# Nanobody variants against the flagellar rod protein FlgB

The target was flagellar basal body rod protein FlgB from Acidobacteriota: MTQPSVTLNSLEAYLRLTSMREQVVTGNMANIDTPGYHTRDIDFSTELNRFLDAGSGDATVGATQQLHPASYEVASLLQRPDGNNVDLDREGTLLAELQLQHEMGVQLIKDRFHMILTAINGGGQ

The starting nanobody, numbered sequentially rather than by an antibody scheme, was: QLQLVESGGGLVQAGGSMRLSCAASRNIINYGVGWHRQAPGKQRELVAKIMFTLTLYADSVKGRFTISRDNTKNTVYLQMNSLKVEDTAVYYCAAQRPNSDLQYWGQGTQVTVSS

All structures and binding outcomes here were computed predictions, and none was measured in an experiment.

Trial 1. With the starting design as the reference, the edit was threonine 55 to valine in the binder's CDR2. The threonine had hydrogen bonded to the backbone of target Gln3. The modelled interaction got stronger, and this variant became the reference. Valine rested against Gln3 and kept the backbone bond to target Val6, while binder Thr53 gained a backbone bond to Gln3. A nonpolar side chain of similar shape apparently suited this target loop.

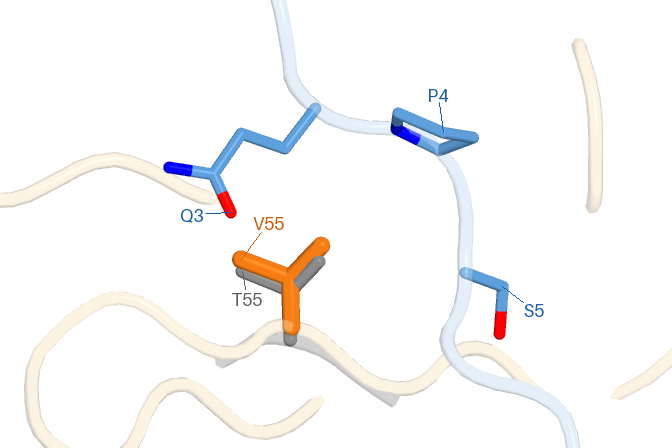
Threonine 55 to valine near target Gln3, Pro4 and Ser5, with the old side chain gray, the new one orange and target residues blue. Dashes in these pictures mark polar contacts in a single prediction; some don't hold up in repeat predictions, and the text doesn't count them.

Trial 2. Methionine 51 to isoleucine came with threonine 53 to phenylalanine. The methionine had touched target Met104, Gln107 and Leu108, and the threonine had a backbone bond to target Gln3. The variant was expected to be a weaker binder and was dropped. Isoleucine lost Gln107, while phenylalanine exchanged the Gln3 bond for contact with target Tyr14 and Leu48. Either loss could have outweighed the added hydrophobic contact.

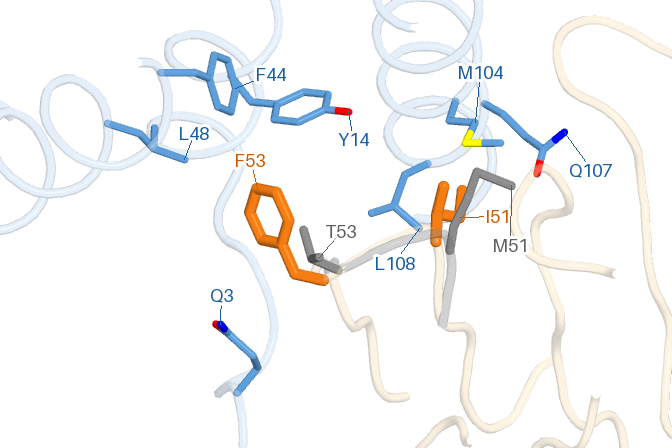
Methionine 51 to isoleucine and threonine 53 to phenylalanine, with target Gln3, Tyr14, Leu48, Met104 and Leu108.

Trial 3. The edit was asparagine 99 to arginine in CDR3, where the asparagine had only grazed target Glu103. The modelled interaction was essentially unchanged, so the reference stayed. Arginine formed a salt bridge with Glu103, but the cost of ordering and partly dehydrating a long, charged side chain may have cancelled the attraction.

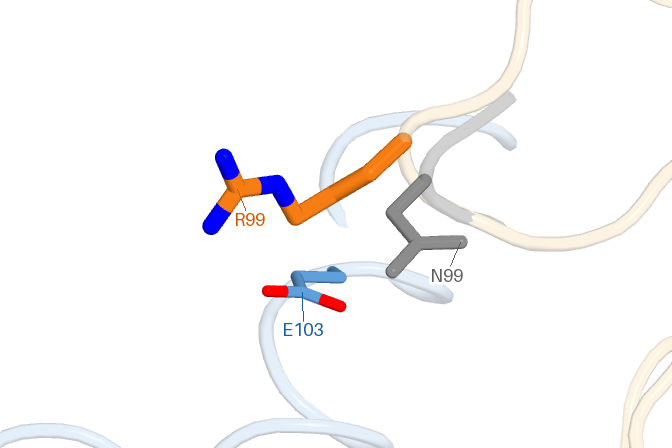
Asparagine 99 to arginine beside target Glu103.

Trial 4. Lysine 49 to tyrosine was paired with proline 98 to arginine. The lysine had touched target Leu108 and formed a salt bridge with Asp111; the proline had lain against target Leu100, Glu103 and Met104. The modelled interaction got much weaker, and neither edit was kept. The binder could not be placed reliably. Removing the salt bridge or crowding the target helix with arginine could each have been responsible.

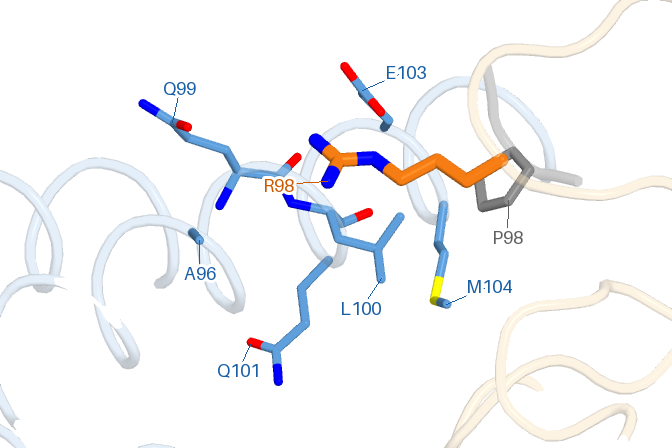
Proline 98 to arginine, overlaid on the reference pose, near target Leu100, Glu103 and Met104.

Trial 5. The edits were asparagine 30 to tyrosine in CDR1 and leucine 56 to asparagine in CDR2. Binder Asn30 had brushed target Leu100 and Met104, whereas Leu56 had nestled among target Val6, Asp111, Arg112 and Met115. A much weaker binder was expected, and the reference stood. The predicted placement was too uncertain to give contacts. Putting a polar amide in the leucine's place seemed the likelier cause, although the edits were not separated.

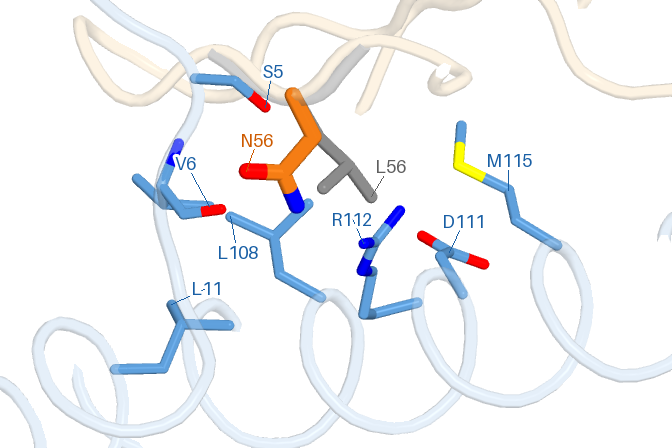
Leucine 56 to asparagine, overlaid on the reference pose, among target Val6, Asp111, Arg112 and Met115.

Trial 6. Tyrosine 57 to tryptophan enlarged a CDR2 residue that had touched target Ser5 and shared a backbone hydrogen bond with it. The modelled interaction weakened, so tyrosine stayed. Tryptophan kept Ser5 and bonded to the backbone of target Gln3, but binder Thr53 lost its own bond to Gln3 and binder Thr66 left target Thr2. The larger ring probably disturbed how this loop lay on the nanobody.

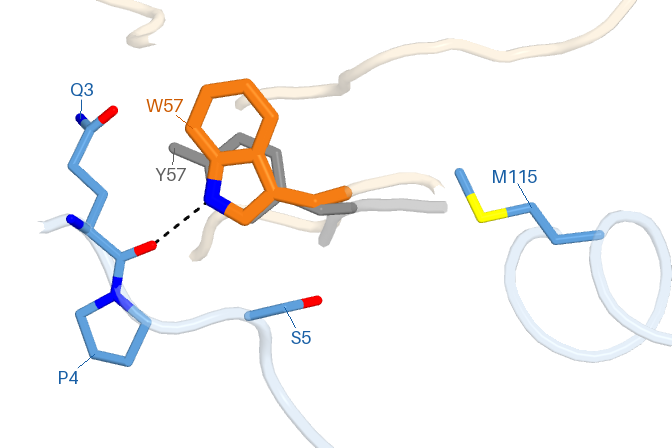
Tyrosine 57 to tryptophan with target Gln3, Pro4, Ser5 and Met115.

Trial 7. Glutamine 96 to glutamate altered a CDR3 residue in faint contact with target Gln107. This variant was expected to be a weaker binder and was set aside. The new carboxylate sat close to target Asp111, suggesting that repulsion between negative charges mattered even though the shape had hardly changed.

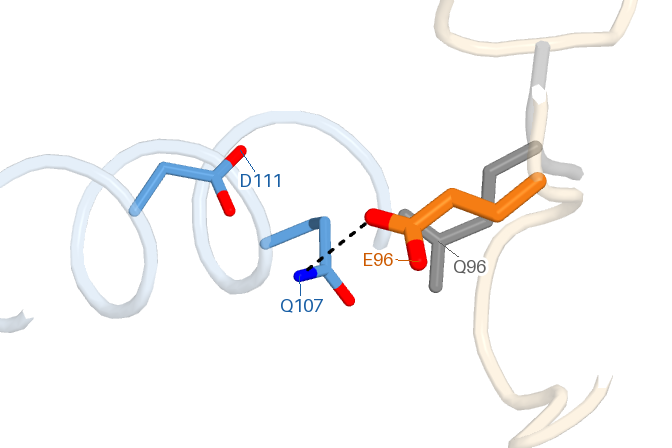
Glutamine 96 to glutamate near target Gln107 and Asp111.

Trial 8. Glutamine 96 to alanine shortened the same side chain that had skimmed target Gln107. The modelled interaction got much weaker, and glutamine was retained. Alanine made no lasting contact with the target. Losing so light a touch did not explain so large an effect; the side chain's bulk may have helped support CDR3.

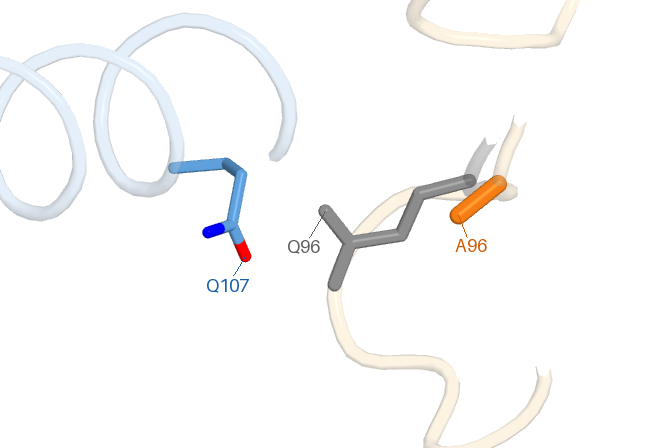
Glutamine 96 to alanine beside target Gln107.

Trial 9. Tyrosine 57 to phenylalanine came with proline 98 to glycine. The tyrosine had contacted target Ser5, and the proline target Leu100, Glu103 and Met104. The modelled interaction got stronger, and both edits entered the reference. Phenylalanine kept Ser5 and reached target Gln3, while glycine only brushed the helix. Binder Met51 and Phe52 gained target Tyr14, although binder Asp59 lost its salt bridge to target Arg112. Together the edits may have let the nanobody settle differently against the hydrophobic surface.

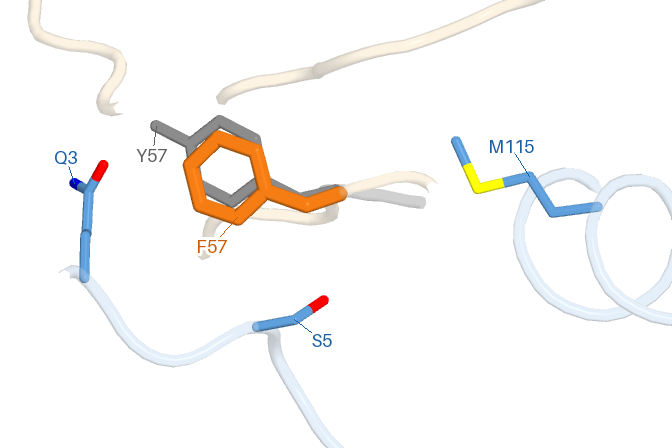
Tyrosine 57 to phenylalanine with target Gln3, Ser5 and Met115.

Trial 10. Methionine 51 to isoleucine was combined with asparagine 99 to serine. The methionine had touched target Tyr14, Met104, Gly105 and Leu108, and the asparagine target Glu103. Expected to be a stronger binder, this variant became the reference. Isoleucine held Tyr14, Met104 and Leu108, serine scarcely reached Glu103, and binder Phe52 traded target Tyr14 for Ser45. The stiffer, branched isoleucine may have fitted this hydrophobic patch well, but this trial alone could not assign the credit.

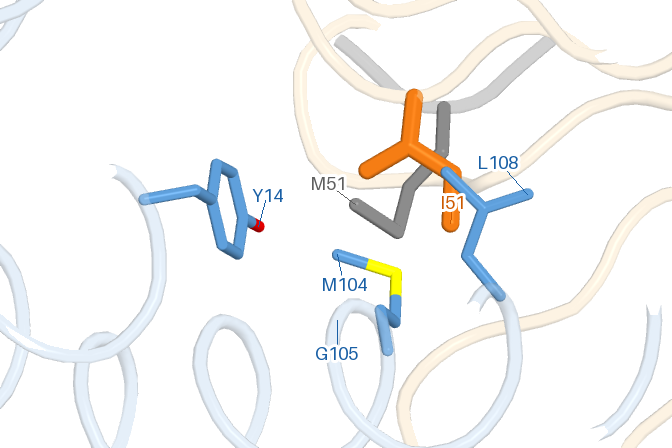
Methionine 51 to isoleucine among target Tyr14, Met104, Gly105 and Leu108.

Trial 11. Glycine 32 to methionine in CDR1 accompanied leucine 56 to histidine. The glycine had lightly touched target Met104, and the leucine had contacted target Val6, Leu108, Asp111, Arg112 and Met115. The modelled interaction became far weaker, and both edits were discarded. Methionine reached Met104 and Leu108, but histidine retained only Asp111, and binder Leu46 lost Asp111 and Met115. As in trial 5, a polar replacement for Leu56 was a plausible but unisolated cause.

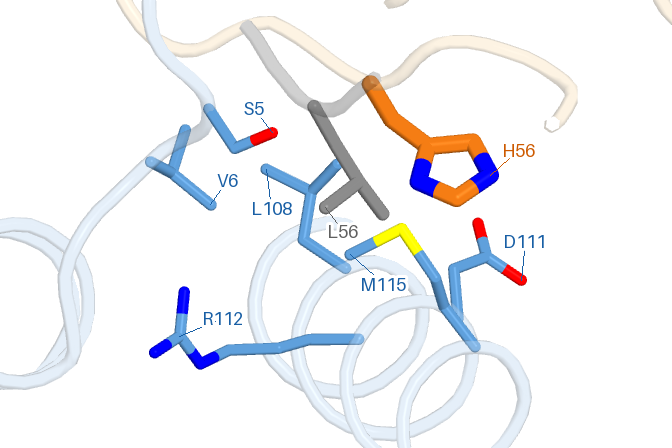
Leucine 56 to histidine among target Val6, Leu108, Asp111, Arg112 and Met115.

Trial 12. The edits were leucine 54 to phenylalanine and glycine 98 to proline. The leucine had rested on target Val6 and Tyr14, while the glycine had grazed target Leu100, Glu103 and Met104. A weaker binder was expected, leaving the reference in place. Phenylalanine added target Leu108 and proline pressed against the helix, but binder Ile51 lost target Tyr14 and binder Phe52 lost target Phe44. The local gains seemed to cost packing elsewhere.

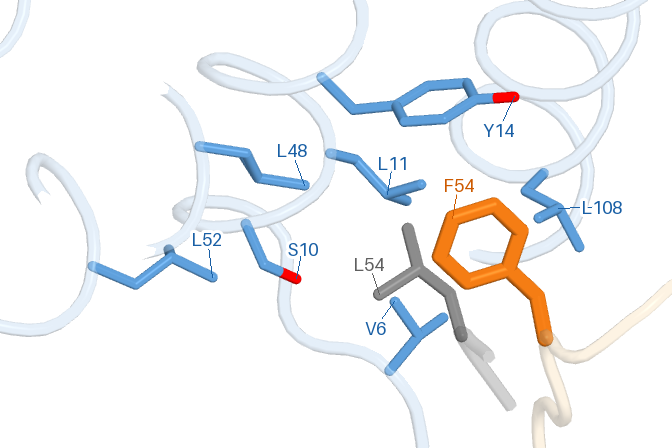
Leucine 54 to phenylalanine near target Val6, Leu11, Tyr14 and Leu108.

Trial 13. Glutamine 96 to leucine replaced a side chain in marginal contact with target Met104 and Gln107. Predicted binding stayed about level, and the edit was not kept. Leucine leaned on Met104. Taken with the glutamate and alanine results, this suggested that the position needed some bulk without negative charge, more than it needed the amide itself.

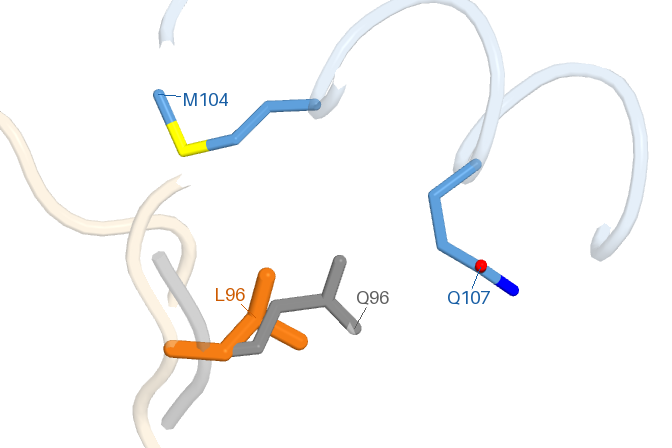
Glutamine 96 to leucine with target Met104 and Gln107.

Trial 14. Glycine 98 to proline was made alone, where the glycine had skimmed target Leu100, Glu103 and Met104. The modelled interaction got weaker, so glycine remained. Proline sat against Leu100 and Met104, but binder Ile51 again lost target Tyr14, and binder Phe52 left target Phe44 and Ser45. Glycine's small size or flexibility probably allowed CDR2 to seat better. Proline alone could therefore have accounted for trial 12.

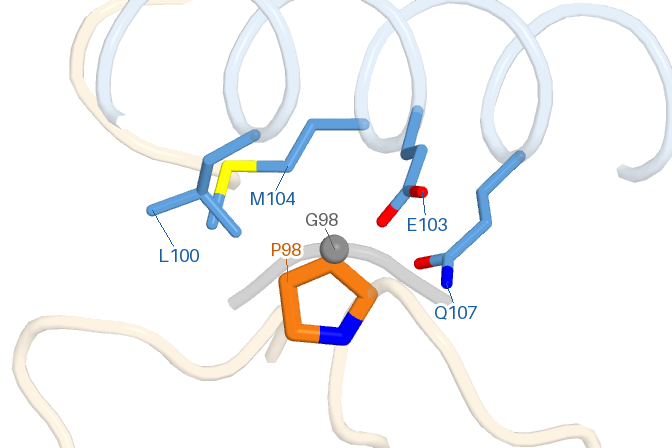
Glycine 98 to proline near target Leu100, Glu103, Met104 and Gln107.

Trial 15. Phenylalanine 57 to tyrosine joined glycine 98 to proline. The phenylalanine had touched target Gln3 and Ser5, and the glycine had brushed the helix around target Glu103. The result was expected to be a much weaker binder and was dropped. Tyrosine lost Gln3, proline met the helix more closely, and binder Phe52 lost target Phe44, Ser45 and Leu48. The larger decline than in trial 14 suggested that the tyrosine hydroxyl carried its own penalty, at least alongside proline.

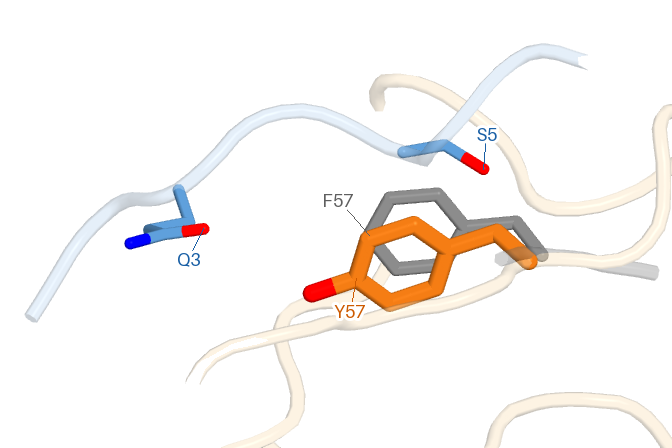
Phenylalanine 57 to tyrosine beside target Gln3 and Ser5.

Trial 16. Serine 100 to histidine changed a CDR3 residue that had lain against target Gln107. The modelled interaction held about steady, and the reference was retained. Histidine found no persistent partner on the target, which suggested that the serine's contact had contributed little.

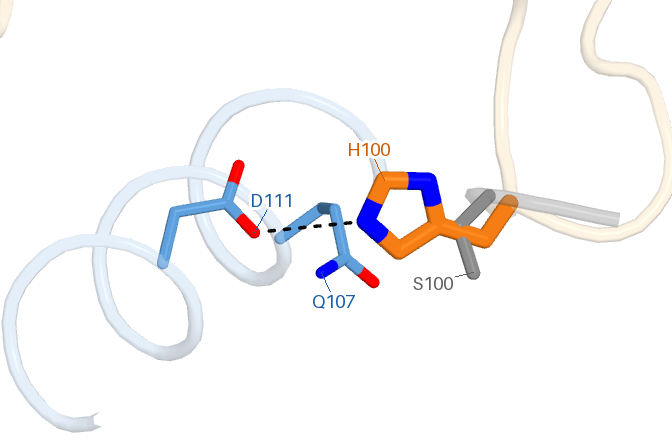
Serine 100 to histidine with target Gln107 and Asp111.

Trial 17. Serine 99 to asparagine lengthened a side chain that had only just reached target Glu103. The modelled interaction strengthened, making this variant the reference. Asparagine lay against Glu103, binder Asn30 touched target Leu100 and hydrogen bonded to Gln101, and binder Gln96 bonded to target Gln107. Asparagine may have steadied CDR1 and CDR3 along the helix better than the short serine could. This design differed from that of trial 9 only by Ile51, supporting isoleucine in this setting.

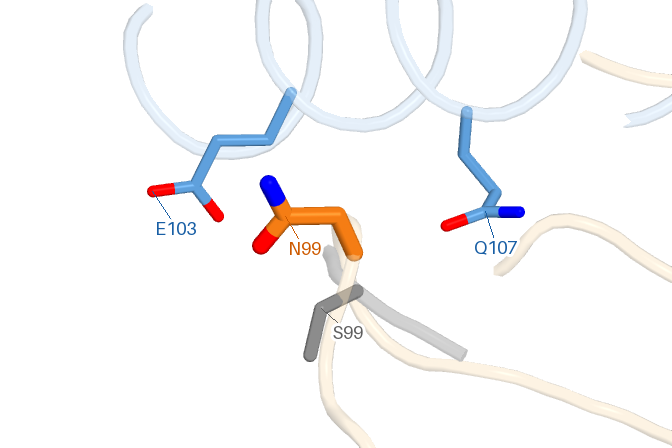
Serine 99 to asparagine near target Glu103 and Gln107.

Trial 18. Phenylalanine 57 to isoleucine was paired with arginine 97 to glycine. The phenylalanine had contacted target Gln3 and Ser5, and the arginine target Leu100. The modelled interaction got much weaker, and neither edit was carried forward. Isoleucine kept Gln3 and the backbone bond to Ser5 but no longer nestled against that serine. Glycine exchanged Leu100 for a backbone bond to target Gln107, and binder Ile51 lost target Tyr14. Losing the flat ring, loosening CDR3, or both could have been responsible.

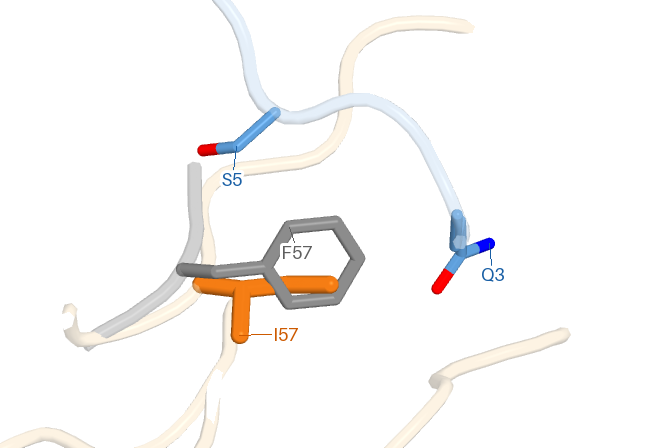
Phenylalanine 57 to isoleucine beside target Gln3 and Ser5.

The best design overall came from trial 17 and was expected to be a much stronger binder than the start, with a confidently predicted interface. It carried methionine 51 to isoleucine, threonine 55 to valine, tyrosine 57 to phenylalanine and proline 98 to glycine.

Its sequence was: QLQLVESGGGLVQAGGSMRLSCAASRNIINYGVGWHRQAPGKQRELVAKIIFTLVLFADSVKGRFTISRDNTKNTVYLQMNSLKVEDTAVYYCAAQRGNSDLQYWGQGTQVTVSS

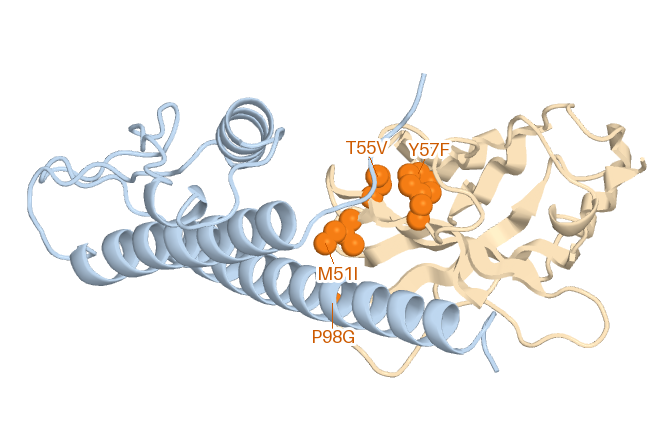
The whole final complex, with the target pale blue, the binder pale orange and side chains that differ from the start as orange spheres.

Against FlgB, the predictions favored a largely hydrophobic CDR2 spanning the target's N-terminal loop and helices. Binder Ile51 met target Tyr14, Met104 and Leu108, with binder Phe52 and Leu54 extending that surface. Along target Gln3 to Val6, backbone hydrogen bonds were best accompanied by a small nonpolar valine at binder position 55 and a plain phenyl ring at 57, in preference to tyrosine or tryptophan. Binder Leu56 and the salt bridge from binder Lys49 to target Asp111 appeared worth preserving, although both were changed only in paired edits.

In the binder's CDR3, the predictions favored an uncharged side chain of some bulk at 96, glycine at 98 and asparagine over serine at 99, where arginine offered no gain. They disfavored glutamate or alanine at 96, proline at 98, and variants with a polar residue at 56. Larger side chains were generally not favored when their new contacts came at the expense of existing CDR2 packing.